The starting design is a 119-residue nanobody against the protein with UniProt accession A3DCH1.

Target sequence: NDLLYERTFDEGLCFPWHTCEDSGGKCDFAVVDVPGEPGNKAFRLTVIDKGQNKWSVQMRHRGITLEQGHTYTVRFTIWSDKSCRVYAKIGQMGEPYTEYWNNNWNPFNLTPGQKLTVEQNFTMNYPTDDTCEFTFHLGGELAAGTPYYVYLDDVSLYDP

Starting design: QLQLVESGGGLVQPGGSLRLSCEASGFTFSDYNMMWYRQAPGKQRELVAFIQSSGSDTWADSVKGRFTISRDNAKNTVYLQMNSLRPEDTAIYYCAKDRATEWGTEEYWGKGTPVTVSS

Folding the sequences together gives this model.
Amino acid sequence: NDLLYERTFDEGLCFPWHTCEDSGGKCDFAVVDVPGEPGNKAFRLTVIDKGQNKWSVQMRHRGITLEQGHTYTVRFTIWSDKSCRVYAKIGQMGEPYTEYWNNNWNPFNLTPGQKLTVEQNFTMNYPTDDTCEFTFHLGGELAAGTPYYVYLDDVSLYDP
Amino acid sequence: QLQLVESGGGLVQPGGSLRLSCEASGFTFSDYNMMWYRQAPGKQRELVAFIQSSGSDTWADSVKGRFTISRDNAKNTVYLQMNSLRPEDTAIYYCAKDRATEWGTEEYWGKGTPVTVSS
């Protein structure tokens, strides 16, 4: 089973993916056609102001429960029209903000014109937690010169 | 003195319509994203609709085609137009916004406005 309610955006819908603006961060979103790929759509985040912190600009999917002892596969394709970084994580959406997956604390580097496809597994070693979100942080030092776009497509959180 | 005050709830027959309003004060309304949540008896609070500070929006699948979120920045107000109401839409409806904390971001909710859909 996949824990995400919206994964491909191909019908023009993005809910429950939405955004967060914090500490001066500013962004916008839309579901757009992918150039050169008829019928394929992606979630496009416009980063307008990077704000003060990495978390000041986010795109996120909430409503996730991670069950103790389960091994999940995280998969997504992400790209940008500028050189920027993105910090992706799956974890608690409130205090204490425990991160259950975060690419070993390393942001991903995006290179213009290159789609990055990520696929990783992680095991939930903590007690079952129904307060989780899958979020991408794009603010602060992660950002490129604004404004610019970041695209997300084919995103999955799979429980075999 | 941040405040979110919902109004417009009430009793309505299935198939009917209601327009909820949320009047905001104590912050620069045009700078913030706004959300509508609902909570039915015995259930968890769920996100229903989201509107960006810029006006871009999205909605839950369960309300697709029936509910419309909108905002009027001049009036510091976010709206939820609810059409074709069903008994399963019965809930307390809350408007909400993100609020910065020392350690991150939390959601701030209003008092809520009850909606009952019943024949």
């Amino acid at each position: 089973n996949d824990l995400l309610y919206e994964r491909t955006f191909d019908e023009g819908l993005c809910f429950p993916w939405h955004t967060c603006e914090d500490s001066g961060g500013k962004c916008d979103f839309a579901v757009v056609d992918v150039p050169g790929e008829p019928g394929n759509k992606a979630f496009r985040l416009t980063v307008i102001d990077k704000g003060q912190n990495k978390w000041s600009v986010q795109m996120r999917h909430r409503g996730i429960t991670l069950e103790q002892g389960h091994t999940y596969t995280v998969r997504f394709t992400i790209w940008s029209d500028k050189s920027c970084r993105v910090y992706a994580k799956i974890g608690q959406m409130g205090e204490p903000y425990t991160e259950y997956w975060n690419n070993n604390w390393n942001p991903f580097n995006l290179t213009p014109g290159q789609k990055l496809t990520v696929e990783q597994n992680f095991t939930m070693n903590y007690p079952t937690d129904d307060t989780c979100e899958f979020t991408f942080h794009l603010g602060g030092e992660l950002a490129a010169g604004t404004p610019y776009y970041v695209y997300l497509d084919d995103v999955s959180l799979y429980d075999p | 003195q941040l405040q979110l005050v919902e109004s417009g709830g009430g009793l309505v027959q299935p198939g009917g319509s209601l327009r909820l309003s949320c009047e905001a004060s104590g912050f620069t309304f045009s700078d913030y994203n706004m959300m509508w949540y609902r909570q039915a008896p015995g259930k968890q609070r769920e996100l229903v609709a989201f509107i960006q500070s810029s006006g871009s929006d999205t909605w839950a699948d369960s309300v697709k085609g029936r509910f419309t979120i909108s905002r009027d920045n001049a009036k510091n107000t976010v709206y939820l137009q609810m059409n074709s109401l069903r008994p399963e839409d019965t809930a307390i409806y809350y408007c909400a916004k993100d609020r910065a904390t020392e350690w991150g971001t939390e959601e701030y909710w209003g008092k809520g406005t009850p909606v009952t859909v019943s024949s």

The binder's CDR2 loop lies across the target strands bearing Thr19, Glu21, Asp28 and Phe29, while its framework rests against target Phe15. CDR1 reaches target Thr19 and Lys26, and CDR3 forms salt bridges with target Arg60 and Arg62. All structures here are computed, so every effect on binding is a prediction rather than a measurement.

Each mutant carries substitutions in the binder and is compared with the parent sequence, the best design so far.

## Mutant 1

Problem: Ala100 in CDR3 grazes target Asp22. Should we expect Ala100→Tyr to boost binding?

Solution: No, expect a decline. The binder cannot be placed reliably, perhaps because an aromatic ring is too bulky here. Ala100 stays.

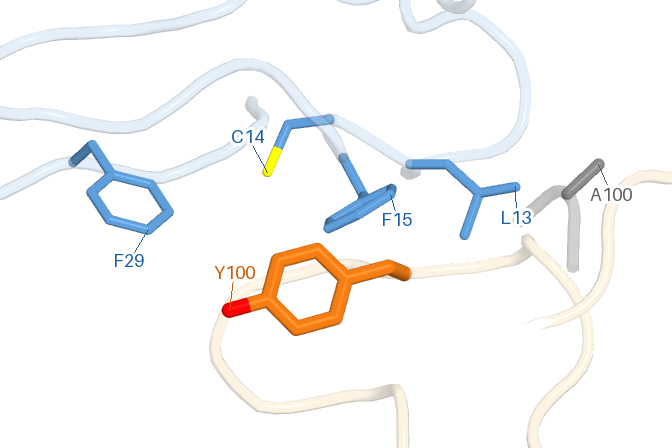
Ala100→Tyr, with the parent overlaid on the new pose, shows the old side chain in gray, the new in orange, and target Leu13, Cys14, Phe15 and Phe29 in blue. Only one of the repeated predictions is pictured each time, with dashes for its possible hydrogen bonds; the text follows the consensus of the predictions, so the two can differ.

## Mutant 2

Problem: Ser53 in CDR2 hydrogen-bonds to target Glu21. Is the Ser53→Asp mutant predicted to bind more tightly?

Solution: No, predicted binding is essentially unchanged, and Ser53 stays. Aspartate pairs with target Lys26 but sits near the like-charged Glu21. The pose shifts: binder Asp31 and Asn33 lose their bonds, while Asp61 and Glu102 reach target Tyr5 and Trp55, respectively. Gains and losses plausibly cancel.

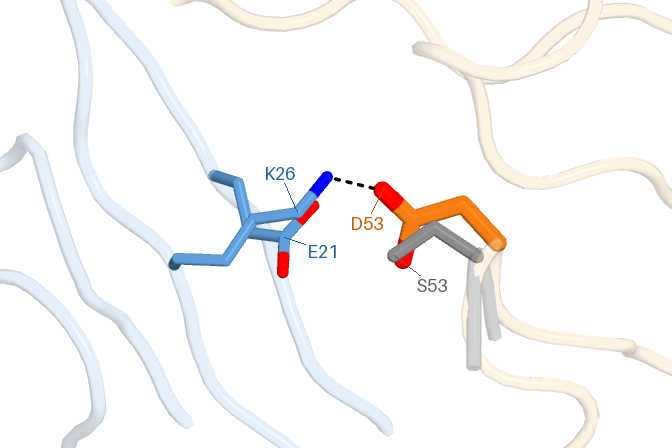
Ser53→Asp is shown beside target Glu21 and Lys26.

## Mutant 3

Problem: Ala100 makes only marginal contact with target Asp22. With Ala100→Ser, would the modelled binder hold on more firmly?

Solution: Yes, far more firmly in the model, and this becomes the parent sequence. Ser100 hydrogen-bonds to target Asp22, suggesting that a hydroxyl suits this carboxylate while adding little bulk.

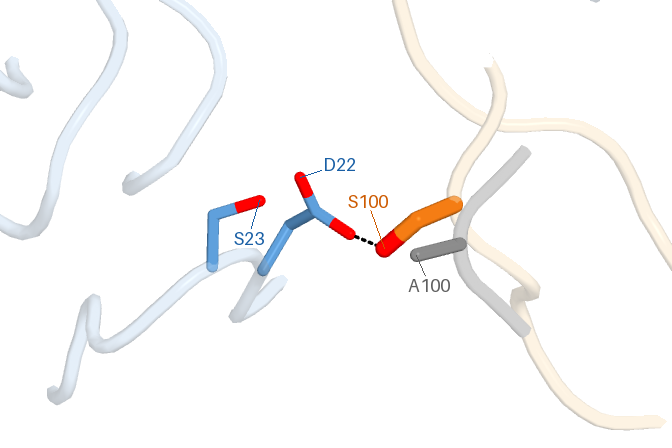
Ala100→Ser is shown beside target Asp22 and Ser23.

## Mutant 4

Problem: Thr105 in CDR3 rests against target Cys20 and Asp22, and its backbone hydrogen-bonds to target Tyr97. Does Thr105→Asp enhance predicted affinity?

Solution: No, predicted affinity is greatly diminished, and no dependable pose emerges. Repulsion from target Asp22 is a likely cause. Thr105 stays.

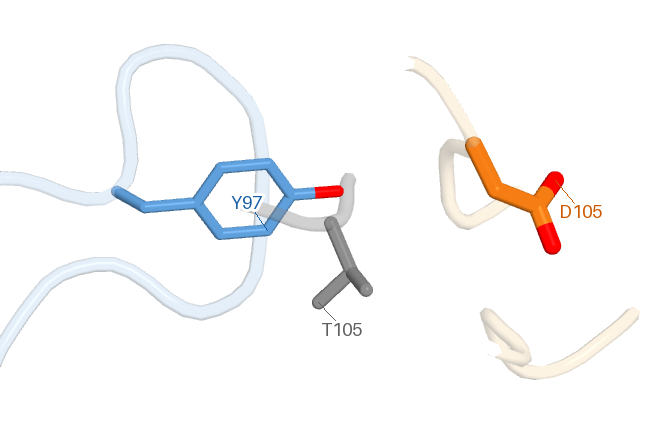
Thr105→Asp appears with target Tyr97, the parent overlaid on the new pose.

## Mutant 5

Problem: Ser100 hydrogen-bonds to target Asp22. Should we expect Ser100→Asn to boost binding?

Solution: No, expect a steep decline, with the binder's placement uncertain. Asparagine can also donate hydrogen bonds, so size may be the obstacle, as with tyrosine. Ser100 stays.

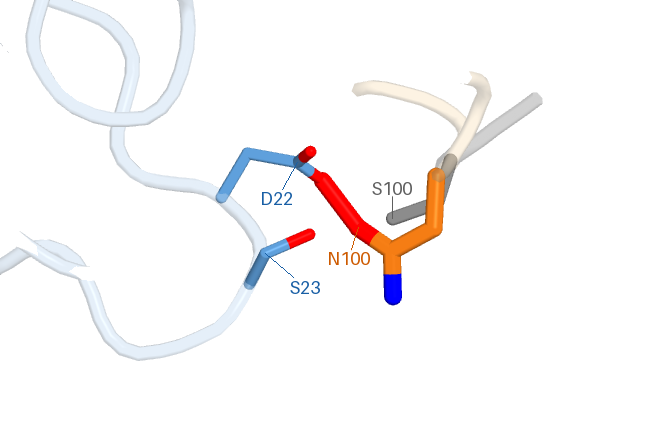
Ser100→Asn is shown beside target Asp22 and Ser23.

## Mutant 6

Problem: Asp31 in CDR1 hydrogen-bonds through its backbone to target Lys26. Is the Asp31→Ser mutant predicted to bind more tightly?

Solution: No, predicted binding is much weaker, without a trustworthy pose, and Asp31 stays. Serine has the same backbone, so that contact does not explain the result, though losing a negative charge near the lysine might.

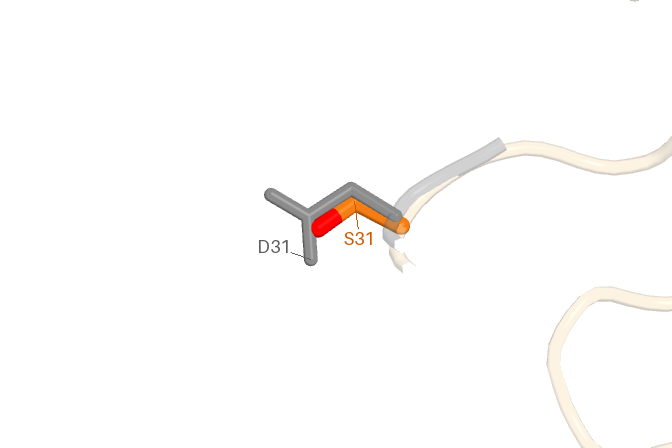
Asp31→Ser appears with the parent overlaid on the new pose and no target residue close enough to draw.

## Mutant 7

Problem: Asp57 in CDR2 brushes target Phe29, and Glu102 in CDR3 brushes target Trp55. With Asp57→Thr and Glu102→Pro, would the modelled binder hold on more firmly?

Solution: Yes, a firmer hold is predicted, and both substitutions join the parent sequence. Both contacts remain marginal and offer no explanation. Shedding negative charge near an acidic surface could help, as could stiffening CDR3 with proline, but neither substitution is tested alone.

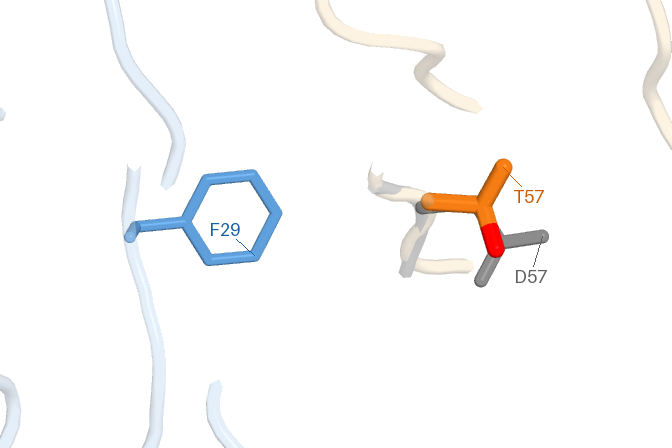
Asp57→Thr is shown beside target Phe29.

## Mutant 8

Problem: Gln52 in CDR2 hydrogen-bonds to target Thr19, Glu21 and the Cys27 backbone, and lies against target Asp28 and Phe29. Binder Trp59 (CDR2) grazes target Phe15, and binder Gly104 (CDR3) grazes target Trp55 and Tyr97. Do Gln52→Met, Trp59→Leu and Gly104→Tyr enhance predicted affinity?

Solution: No, predicted affinity falls sharply, leaving no reliable pose, and none is kept. Methionine cannot reproduce glutamine's hydrogen bonds, which may matter, although the other substitutions could contribute.

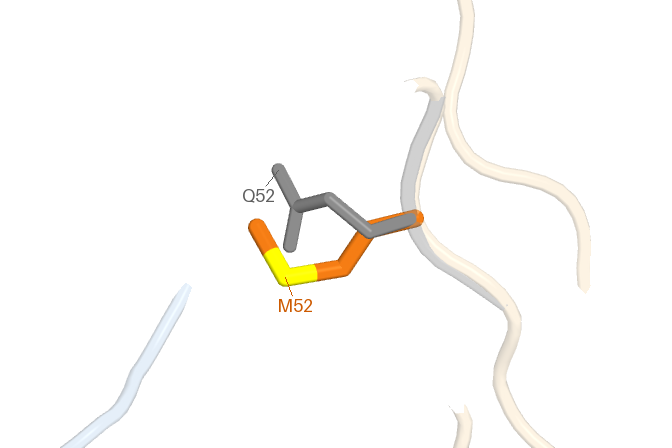
Gln52→Met appears with the parent overlaid on the new pose and no target residue within drawing range.

## Mutant 9

Problem: Ser53 hydrogen-bonds to target Glu21, and binder Thr57 skims target Phe29. Should we expect Ser53→Asn with Thr57→Asp to boost binding?

Solution: No, expect a large decline and an uncertain pose. Neither is kept. Disturbing the serine's bond while restoring a negative charge may be costly, but the effects cannot be separated.

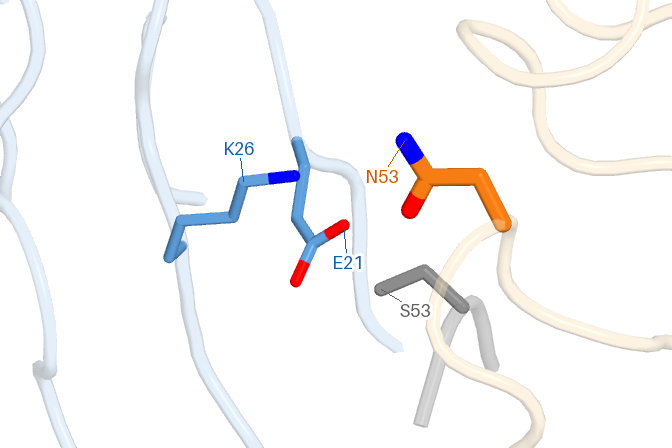
Ser53→Asn is shown beside target Glu21 and Lys26.

## Mutant 10

Problem: Gln52 bonds to target Thr19, Glu21 and Cys27. Binder Ser56 (CDR2) hydrogen-bonds to target Asp28 and touches its neighbor Phe29, while binder Trp103 (CDR3) leans on target Tyr97. With Gln52→Val, Ser56→Asn and Trp103→Phe, would the modelled binder hold on more firmly?

Solution: No, a far looser hold is predicted, with no settled placement, and the parent sequence stands. Valine lacks the amide, asparagine adds bulk and phenylalanine offers less surface; any of these could be responsible.

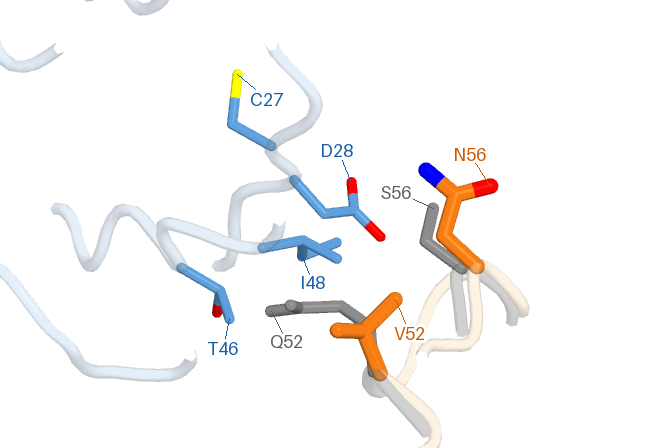
Gln52→Val and Ser56→Asn appear with target Cys27, Asp28, Thr46 and Ile48, the parent overlaid on the new pose.

## Mutant 11

Problem: Asp98 in CDR3 sits against target Cys20 and forms a salt bridge with target Arg60. Does Asp98→Glu enhance predicted affinity?

Solution: No, computed affinity is greatly diminished, and the pose is unreliable. The charge is unchanged, so the extra methylene probably misplaces the carboxylate. Asp98 stays.

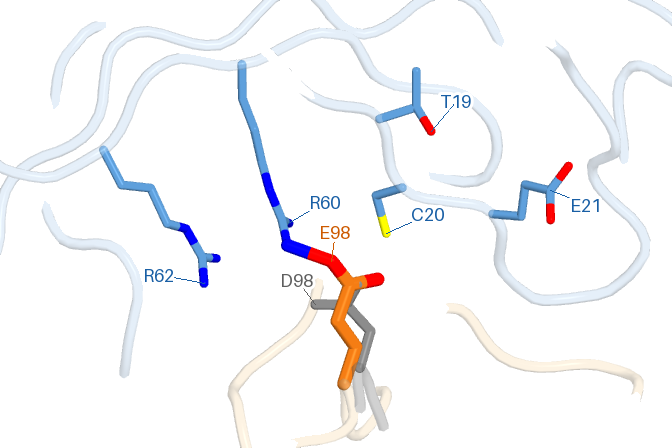
Asp98→Glu is shown with target Thr19, Cys20, Glu21, Arg60 and Arg62.

## Mutant 12

Problem: In CDR1, Asn33 hydrogen-bonds to the side chain and backbone of target Thr19, and Met35 grazes target His18 and Arg60. Binder Trp59 brushes target Phe15. Is the mutant with Asn33→Ser, Met35→Trp and Trp59→Tyr predicted to bind more tightly?

Solution: Yes, predicted binding is much tighter, and all three join the parent sequence. Ser33 hydrogen-bonds to target Glu21, Trp35 lightly touches target Arg60 and Arg62, and Tyr59 only skims target Phe15.

Elsewhere, binder Asp61 gains packing and a hydrogen bond with target Tyr5. Binder Gln44 loses a bond to target Asp130, and binder Leu47 and Thr58 stop packing against target His18 and Phe15, respectively. The binder may be settling into a better fit, but no single substitution can take the credit.

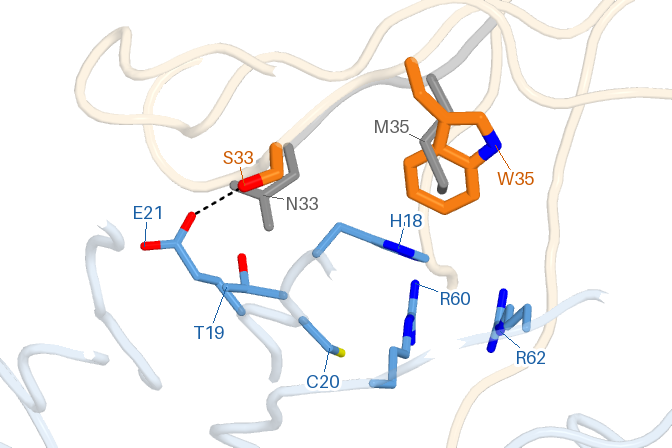
Asn33→Ser and Met35→Trp are shown with target His18, Thr19, Cys20, Glu21, Arg60 and Arg62.

## Mutant 13

Problem: Asp31 now only grazes target Glu21 and Lys26. Binder Thr58 (CDR2) hydrogen-bonds to the target's Phe15 backbone and rests on its Phe29, while binder Ser100 bonds to target Asp22. Should we expect Asp31→Gln, Thr58→Tyr and Ser100→Asn to boost binding?

Solution: No, expect a severe decline without a credible pose. None is kept. Ser100→Asn is damaging alone in mutant 5 and may suffice, though tyrosine could also crowd position 58.

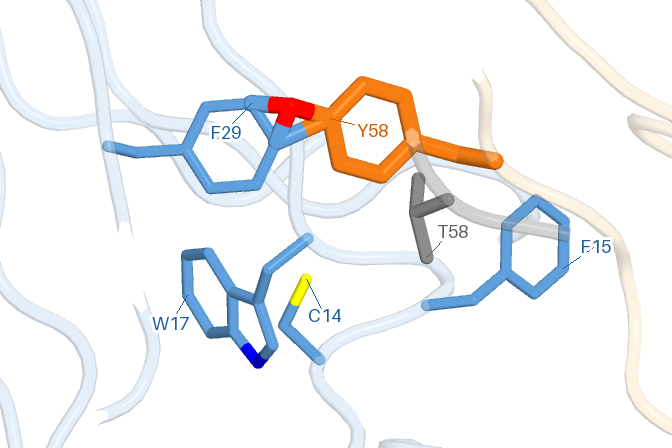
Thr58→Tyr is shown with target Cys14, Phe15, Trp17 and Phe29.

## Mutant 14

Problem: Trp35 skims target Arg60 and Arg62. Binder Asp98 pairs with that same Arg60 and touches target Cys20, while binder Trp103 lies against target Tyr97. With Trp35→Asn, Asp98→Trp and Trp103→Glu, would the modelled binder hold on more firmly?

Solution: No, far less firmly in the model, with its placement in doubt. The parent sequence stands. Giving up a salt bridge and aromatic packing together is a plausible cause.

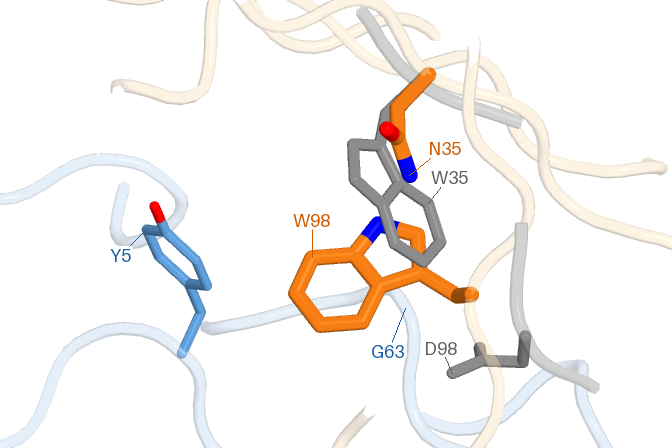
Asp98→Trp and Trp35→Asn appear with target Tyr5 and Gly63, the parent overlaid on the new pose.

## Mutant 15

Problem: Gln52 hydrogen-bonds to target Thr19, Glu21 and the Cys27 backbone, nestling against target Thr19, Asp28 and Phe29. Does Gln52→Tyr enhance predicted affinity?

Solution: No, predicted affinity drops steeply, and no convincing pose remains. A rigid ring probably cannot replace the amide's hydrogen-bond network, which methionine and valine also cannot supply. Gln52 stays.

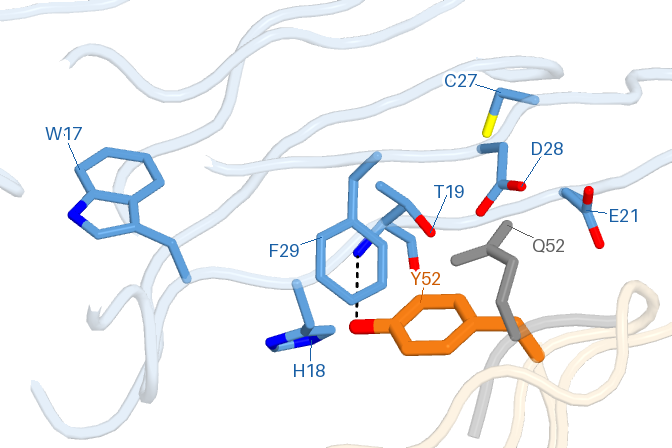
Gln52→Tyr is shown with target Trp17, His18, Thr19, Glu21, Cys27, Asp28 and Phe29.

## What the target wants

The best design is mutant 12, predicted to bind far better than the start. It carries Asn33→Ser, Met35→Trp, Asp57→Thr, Trp59→Tyr, Ala100→Ser and Glu102→Pro.

Final sequence: QLQLVESGGGLVQPGGSLRLSCEASGFTFSDYSMWWYRQAPGKQRELVAFIQSSGSTTYADSVKGRFTISRDNAKNTVYLQMNSLRPEDTAIYYCAKDRSTPWGTEEYWGKGTPVTVSS

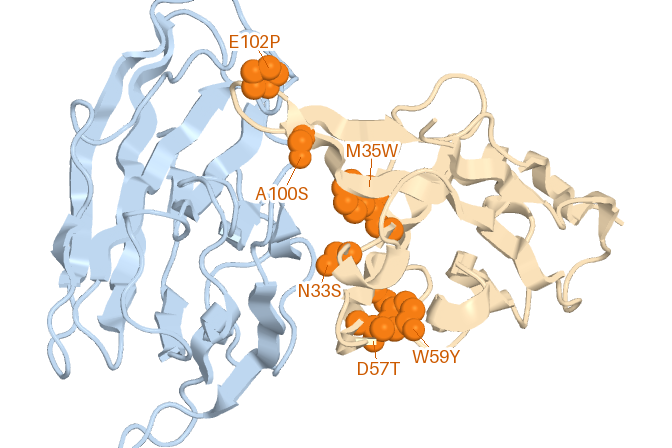
The final complex shows the target in pale blue, the binder in pale orange, and side chains that differ from the start as orange spheres.

The predictions favor small, neutral hydrogen-bond donors facing the target's acids: binder Ser33 and Ser53 at target Glu21, Ser54 and Ser56 at target Asp28, and Ser100 at target Asp22. Among them, binder Gln52 supplies an amide that links target Thr19, Glu21 and Cys27.

The favored design meets target Arg60 with the short acid Asp98, and target Arg62 with Glu107. Nonpolar packing comes from binder Leu47 and Ala60 on target Phe15, Phe50 on target His18, Thr19 and Phe29, and Trp103 on target Tyr97. Binder Ser33, Trp35 and Tyr59 are supported only as a group, as are Thr57 and Pro102.

On the binder, the predictions argue against replacing Gln52, lengthening Asp98, putting larger residues at position 100, placing an acid at 105 or removing the one at 31. Even a substitution that preserves charge or polarity can be costly when it changes a side chain's reach.